Student: The target is eukaryotic translation initiation factor 2 subunit beta, from Mesangiospermae.

Target sequence: MTTPQVFRQGTKVVVFANFMEVCLEMHRQPEHVMTFLLAELRTIGSLDKQQRLVVKGRFATINFKVIFQRYMSEYFTCNVCNGTDTILSMEETQLRCEQCGSERFVAAI

Starting binder sequence: QEPLTERDMRLIKRRLRRFLKNGDIIGANRFFTRADRRYGFSSDIMQELFDFVSEVREEVAEEEEELQ

Here is the predicted structure of the unmutated complex.
Amino acid sequence: MTTPQVFRQGTKVVVFANFMEVCLEMHRQPEHVMTFLLAELRTIGSLDKQQRLVVKGRFATINFKVIFQRYMSEYFTCNVCNGTDTILSMEETQLRCEQCGSERFVAAI
Amino acid sequence: QEPLTERDMRLIKRRLRRFLKNGDIIGANRFFTRADRRYGFSSDIMQELFDFVSEVREEVAEEEEELQ
């Protein structure tokens, strides 16, 4: 997994520079990941024209890593076989594992 | 992208305040992202709105302390 690259921009803004790369590696929609991340950080943010995630506040790489671990546990990793070949259905709010065939409901955001 | 007027700025701030007062950070983020896509916020506008959110969050925290 690619490690989040986080830069400070001024005093109370951080930029998650490789946000899109991390989302693409998981095959997950950036909007879904972004909404979860910003809610967990309890702040606001937006994508800039370079597709970097601009976040209000002061956060370190570890803050983003912990939140991504929570995201993966809920929306990516199979809880039966720990496989990562999974499909997230937003309409059914379901995670289906292609390795073991298990399905589970996940929290809507 | 539409031109951002001072009236637009006031309306954006009013809606952000409503979301934040209700504790709805997800709604605030969805609204903020939509507004940014519509107007194309400059760095100055982004900073102004971030400062505004900080001000509202402090107001909410003070109000919660008074109820304790």
């Amino acid at each position: 997994m690619t490690t989040p690259q986080v830069f400070r921009q001024g005093t109370k803004v951080v930029v998650f520079a490789n946000f899109m790369e991390v989302c693409l590696e998981m095959h997950r929609q950036p909007e879904h990941v972004m909404t979860f991340l910003l809610a967990e950080l309890r702040t606001i943010g937006s994508l800039d024209k370079q597709q970097r995630l601009v976040v209000k506040g002061r956060f370190a790489t570890i803050n983003f890593k912990v939140i991504f671990q929570r995201y993966m546990s809920e929306y990516f990793t199979c809880n039966v076989c720990n496989g990562t070949d999974t499909i997230l259905s937003m309409e059914e709010t379901q995670l289906r594992c292609e390795q073991c065939g298990s399905e589970r409901f996940v929290a809507a955001i | 992208q539409e031109p951002l007027t001072e009236r637009d700025m006031r309306l954006i701030k009013r809606r952000l305040r409503r979301f934040l007062k209700n504790g709805d950070i997800i709604g605030a983020n969805r609204f903020f992202t939509r507004a940014d896509r519509r107007y194309g916020f400059s760095s100055d506008i982004m900073q102004e709105l971030f400062d505004f959110v900080s001000e509202v969050r402090e107001e909410v925290a003070e109000e919660e302390e008074e109820l304790q």

All structures and binding effects here come from computation, not from measurement.

What happens with R to Y at position 57 of the binder?

Tutor: This substitution is predicted to be beneficial, and the mutant becomes the running best. Position 57 lies in the binder's third helix, where arginine and tyrosine both hydrogen-bond to the backbone of target R42. Binder F50 also gains contact with target V55. Since the hydrogen bond persists, the benefit may come from removing a positive charge near the target's R42 and K56.

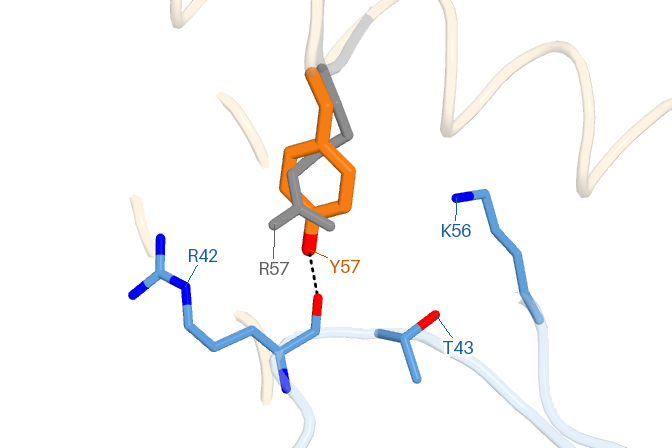
R to Y at position 57, with the old side chain in gray, the new one in orange, and target R42, T43 and K56 in blue. Each close-up shows one of several predicted models, with close polar atoms joined by dashes; the text counts only contacts that most of the models share.

Student: What about N to L at position 29?

Tutor: That is predicted to be strongly deleterious, so N29 stays. From the binder's second helix, the asparagine rests against target L38 and I44 and hydrogen-bonds to the backbone of T43 and G45. With leucine, the binder cannot be placed reliably on the target. Leucine is similar in size but lacks the amide, which suggests that those hydrogen bonds help fix the binder in place.

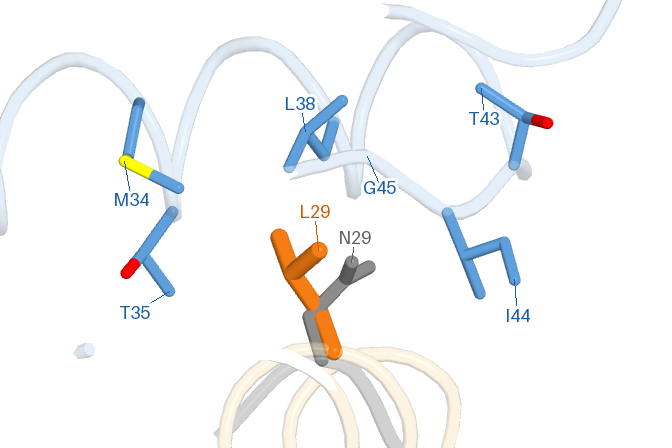
N to L at position 29, with the mutant laid onto the earlier pose near target L38, T43, I44 and G45.

Student: And V to I at position 60?

Tutor: It is predicted to be neutral, and the running best keeps valine. Neither side chain makes a lasting contact with the target from this part of the third helix, so the extra carbon presumably has nothing to reach.

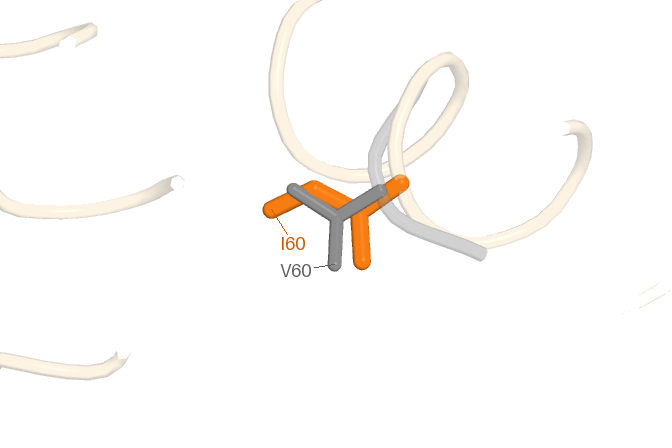
V to I at position 60, with no target residue near enough to draw.

Student: How does F to E at position 19 fare?

Tutor: The prediction is neutral, and F19 remains. Exchanging an aromatic ring for a negative charge is a big chemical change, but neither residue engages the target from this site in the first helix. The result says little about the stability of the binder's own fold.

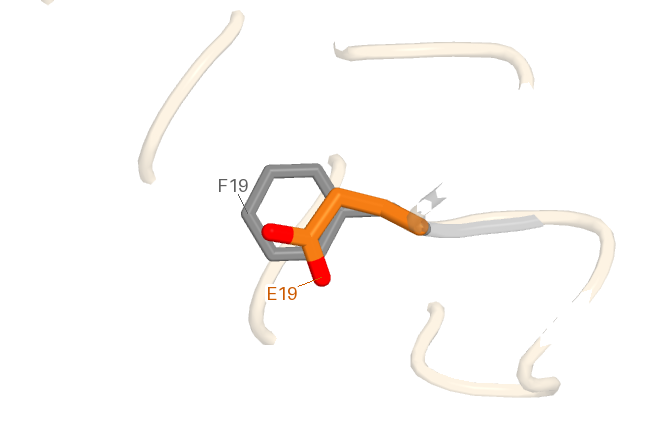
F to E at position 19, without any target residue close enough to show.

Student: What does Y to Q at position 57 do?

Tutor: It is predicted to be beneficial, making this mutant the running best. Glutamine keeps the hydrogen bond to the backbone of target R42 and adds one to target K56. Its flexible, uncharged amide can both donate and accept hydrogen bonds, which plausibly suits a site between a backbone carbonyl and a lysine.

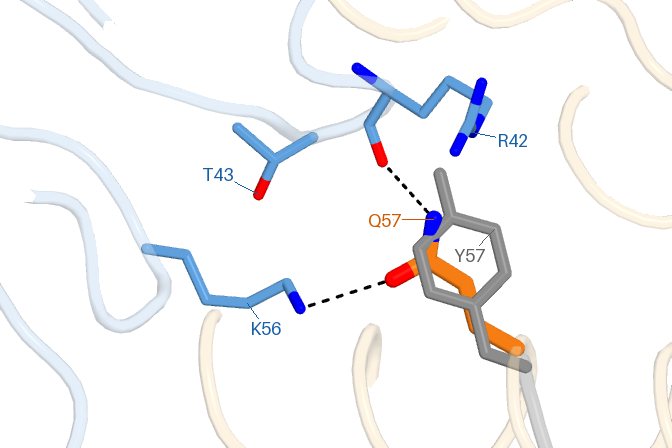
Y to Q at position 57, beside target R42, T43 and K56.

Student: What about E to A at position 65?

Tutor: A neutral effect is predicted, so the substitution is not carried forward. Near the end of the third helix, neither glutamate nor alanine has a consistent partner on the target.

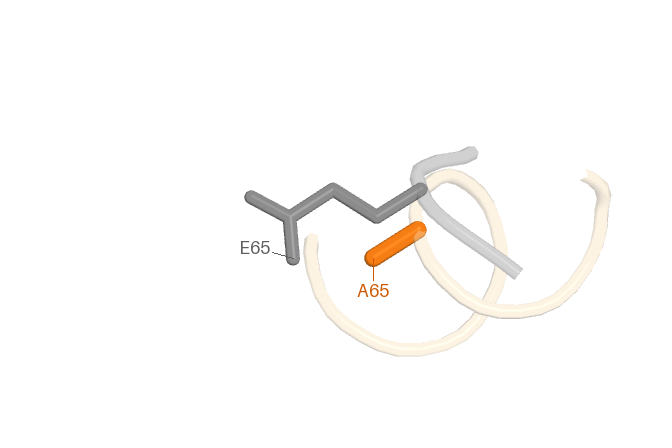
E to A at position 65, with no target residue within drawing range.

Student: And Y to F at position 39?

Tutor: This too is predicted to be neutral, and tyrosine stays. The substitution removes a hydroxyl from the second helix, but the ring has no persistent contact with the target either way.

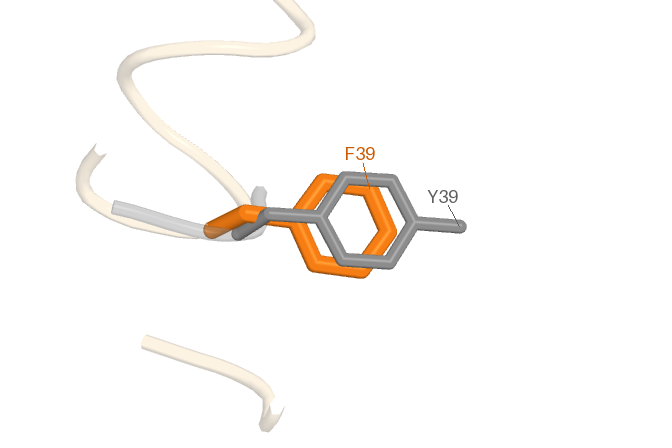
Y to F at position 39, with the target too distant to appear.

Student: Suppose a mutant combines N to I at position 29, R to V at position 30 and F to W at position 50.

Tutor: Together they are predicted to be strongly deleterious, and none is kept. Binder I29 lies against target T35, L38 and A39, without asparagine's hydrogen bonds to the T43 and G45 backbone. Binder V30 loses arginine's hydrogen bond to the backbone of target I109. In the third helix, W50 meets the same target residues as phenylalanine: V13, I44, V54, V55 and K56. Binder I25, I26 and F32 also lose some contact. Losing N29 is a likely contributor, given the leucine mutant, but the three effects cannot be separated.

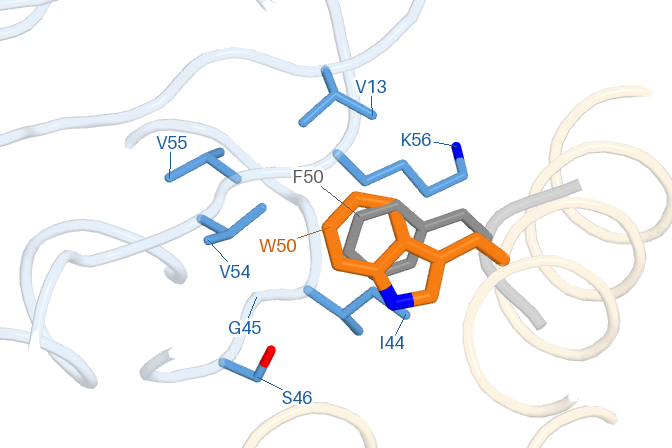
F to W at position 50, among target residues including V13, I44, V54 and K56.

Student: What about F to L at position 32, D to N at position 36 and M to I at position 46?

Tutor: This combination is predicted to be beneficial, and all three enter the running best. In the second helix, L32 keeps contact with target I44 but gives up the ring's contacts with G45 and S46. Binder N36 retains the hydrogen bond to target S46 and adds one to the backbone of L47, perhaps because asparagine can donate where aspartate only accepts. In the third helix, methionine only grazes target S46, whereas I46 settles against S46, D48 and V54.

Elsewhere, binder T33 gains target E31 and binder F50 gains target G45, while binder I25 loses target A39 and R42, and binder I26 loses target T35. A closer fit along the target's strands may outweigh those losses, though no single substitution can take the credit.

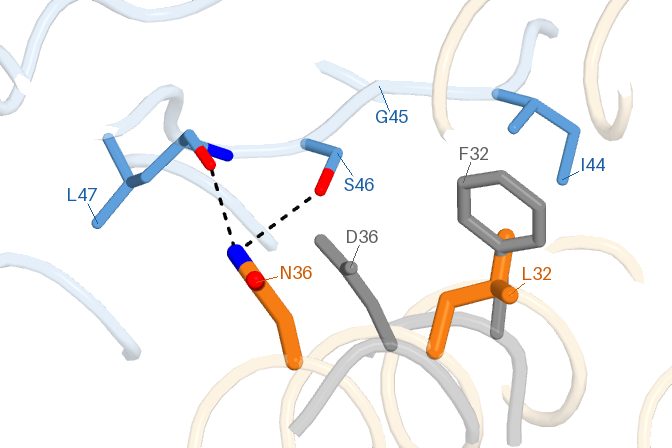
F to L at position 32 and D to N at position 36, alongside target I44, G45, S46 and L47.

Student: How does A to Y at position 28 turn out?

Tutor: It is predicted to be strongly deleterious, so alanine is retained. From the second helix, alanine just brushes target I44. Tyrosine makes fuller contact with it, and binder R30 gains a hydrogen bond to the backbone of target I109. However, binder I25, I26 and L32 lose their respective contacts with target T43, I109 and I44. The large ring probably wedges its neighbours away from the surface.

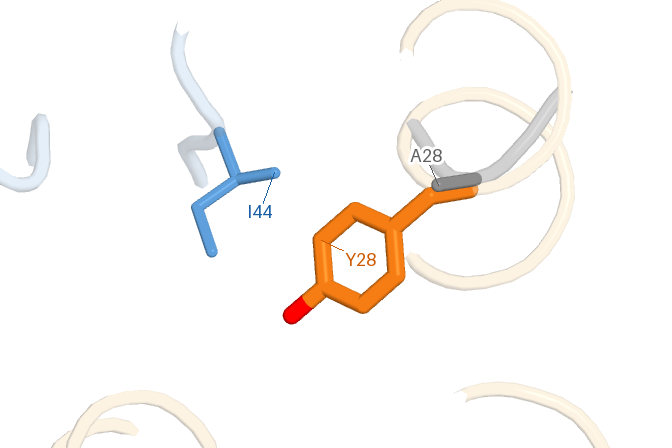
A to Y at position 28, next to target I44.

Student: And I to V at position 26?

Tutor: That substitution is predicted to be neutral, and the running best stands. Isoleucine, in the second helix, sits against target A39 and I109, while the shorter valine only skims those residues and T35. Close packing here appears to be dispensable.

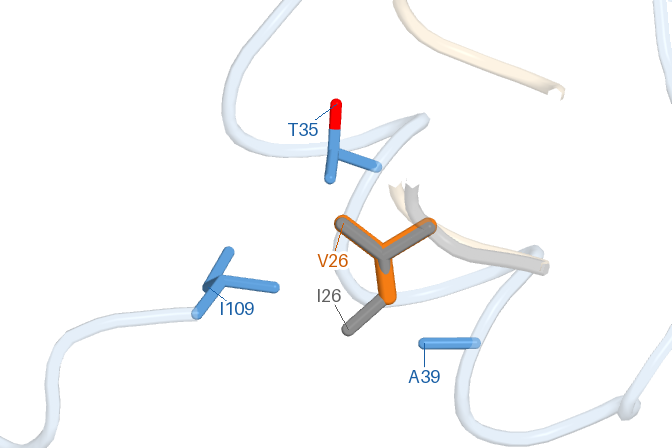
I to V at position 26, near target T35, A39 and I109.

Student: What comes of A to L at position 28, F to A at position 41 and F to H at position 50?

Tutor: The set is predicted to be strongly deleterious and is dropped. No reliable bound arrangement emerges, so the new contacts are unknown. In the running best, A28 lightly meets target I44, loop residue F41 grazes target S46 and K49, and F50 covers the patch around target V13, I44 and V54. Crowding at 28, a lost ring at 41 or a more polar ring at 50 could each contribute.

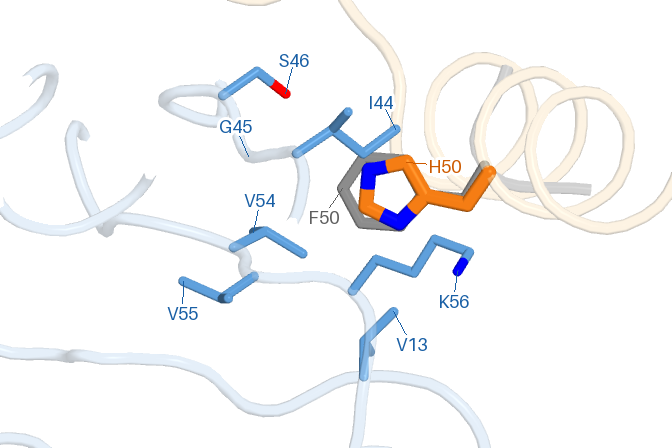
F to H at position 50, with target residues including V13, I44, V54 and K56.

Student: What about S to D at position 42?

Tutor: The effect is predicted to be neutral, leaving serine in place. Either residue in this binder loop makes only glancing contact with target K49. Opposite charges are near each other, but no salt bridge appears.

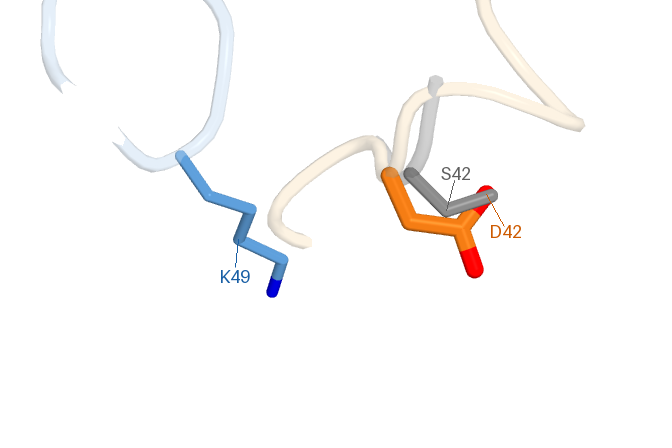
S to D at position 42, near target K49.

Student: And R to K at position 30?

Tutor: Lysine is predicted to be neutral here and is not adopted. Like arginine, it leans on target T35. It also hydrogen-bonds to the backbone of target I109, while binder I26 loses contact with that residue. The gain and loss may offset each other, or both may matter little.

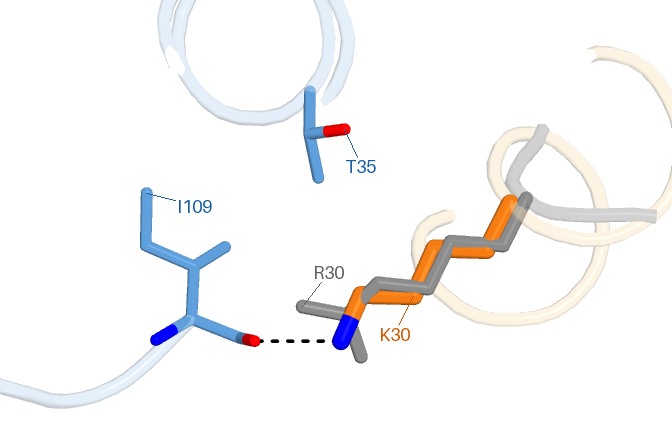
R to K at position 30, with target T35 and I109.

Student: Does R to K at position 37 make a difference?

Tutor: It is predicted to be neutral, so R37 stays. Both side chains reach from the second helix to form a salt bridge with target E31, suggesting that either positively charged group serves.

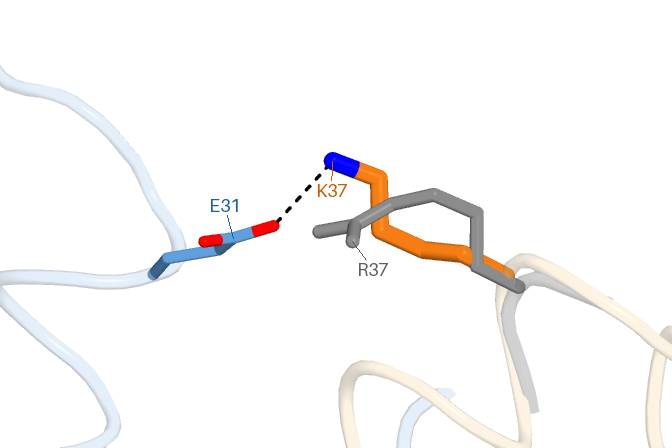
R to K at position 37, beside target E31.

Student: How about G to D at position 40, S to Y at position 42 and I to F at position 46?

Tutor: This trio is predicted to be deleterious, and the running best is unchanged. In the binder's loop, glycine and serine scarcely reach target K49. Both replacements lie against it, and D40 adds a salt bridge and a hydrogen bond from its own backbone. Binder L32 also gains target S46. Meanwhile, binder F46 keeps target S46 and D48 but loses V54, and binder T33 and F50 lose target E31 and G45, respectively. The new loop contacts may not compensate for a poorer fit elsewhere, though the cause is not isolated.

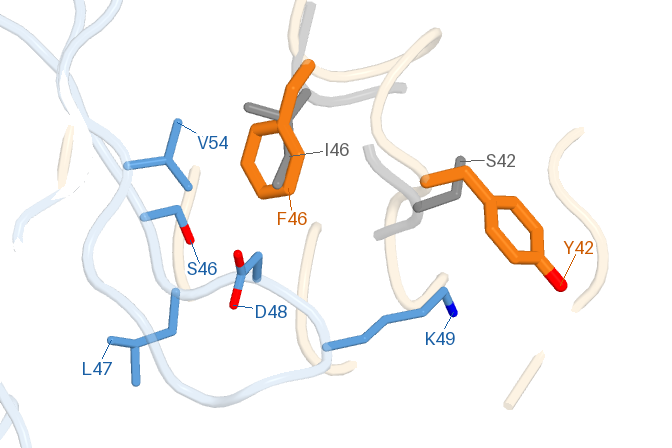
I to F at position 46 and S to Y at position 42, with target S46, L47, D48, K49 and V54.

Student: What happens with I to F at position 26, N to D at position 36 and V to R at position 53?

Tutor: They are predicted to be strongly deleterious as a group, and none carries forward. The binder adopts a different pose. Its F26 meets target E31, H32, T35 and I109, where isoleucine meets A39 and I109. Binder D36 gives up the hydrogen bonds to target S46 and L47, lying instead against I44 and K56 and forming a salt bridge with that lysine. In the third helix, valine rests on target I44 and K56, but R53 merely brushes target A39. A long, positive side chain may be unwelcome beside target K56, although any of the three could drive the shift.

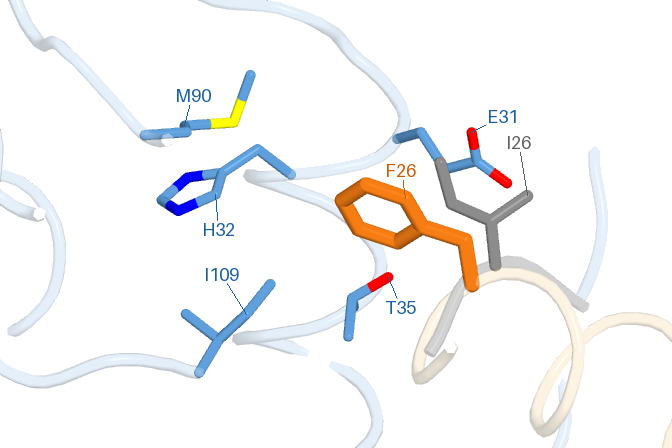
I to F at position 26, with the old binder laid onto the new pose near target E31, H32, T35, M90 and I109.

Student: And R to I at position 30, F to D at position 50 and Q to D at position 57?

Tutor: The prediction is strongly deleterious, so the running best holds. Binder I30 has only slight contact with target T35. Binder D50 keeps only target K56 from the broad patch that phenylalanine covers, and D57 trades glutamine's hydrogen bond to that lysine for a salt bridge. Binder D51 gains a salt bridge with target K12, while binder N36 loses its hydrogen bond to target S46. A reasonable inference is that new charge pairs cannot replace the ring's hydrophobic packing, but position 50 is not changed alone.

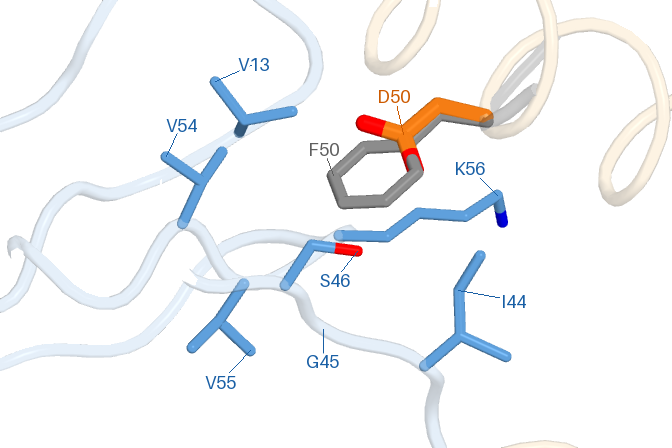
F to D at position 50, facing target residues including V13, I44, V54 and K56.

Student: What about I to Y at position 46?

Tutor: Tyrosine is predicted to be strongly deleterious, and isoleucine stays. Y46 still contacts target S46 and D48, and it adds hydrogen bonds to S46 and the L47 backbone. Binder I25 gains target A39, and binder R30 hydrogen-bonds to the backbone of target I109. Yet position 46 loses target V54, and binder F50 loses target G45. Both losses also occur in the mutant containing F46, which suggests that an aromatic ring fits this site poorly, even with extra hydrogen bonds.

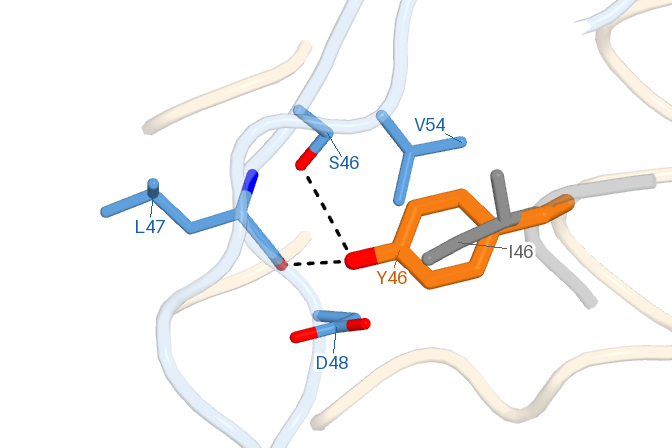
I to Y at position 46, beside target S46, L47, D48 and V54.

Student: Which design is best overall?

Tutor: It carries F to L at position 32, D to N at position 36, M to I at position 46 and R to Q at position 57, the last by way of tyrosine. Together these are predicted to be strongly beneficial relative to the start, and the interface is modelled with confidence.

Final binder sequence: QEPLTERDMRLIKRRLRRFLKNGDIIGANRFLTRANRRYGFSSDIIQELFDFVSEVQEEVAEEEEELQ

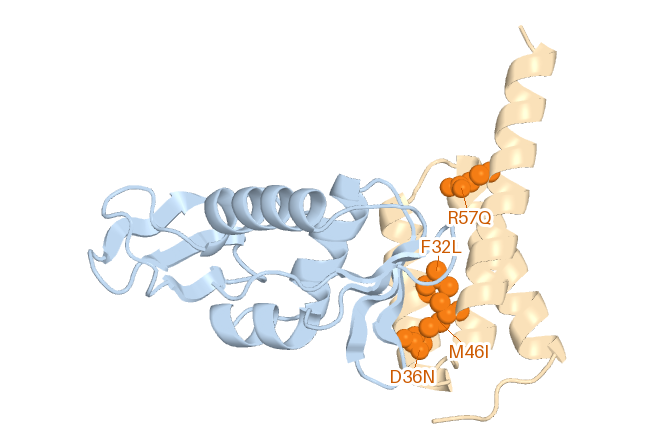
The whole final complex, with the target in pale blue, the binder in pale orange and the side chains that differ from the start as orange spheres.

Student: So what does this target want from a binder?

Tutor: The predictions favor two helices that combine hydrophobic packing with hydrogen bonds along the target's T43 to L47 stretch. Uncharged amides suit the polar sites. Binder N29 bonds to the backbone of target T43 and G45, binder N36 to target S46 and the L47 backbone, and binder Q57 joins S54 in bonding to target K56. Single substitutions support the choices at 29 and 57.

For packing, the predictions favor phenylalanine at binder position 50, over target V13, I44 and V54, with aliphatic side chains at 25, 32, 46 and 53. The evidence for 32, 50 and 53 comes from combined substitutions, and for 25 from contacts alone. The binder's edge is more tolerant, accepting isoleucine or valine at 26 and arginine or lysine at 30 and 37.

The predictions argue against a hydrophobic replacement for binder N29, bulk at 28 and an aromatic ring at 46, and less certainly against a polar residue at 50 or arginine at 53. The substitutions away from the interface bring no predicted gain, and new contacts are not expected to help when they cost the fit around target I44 and V54.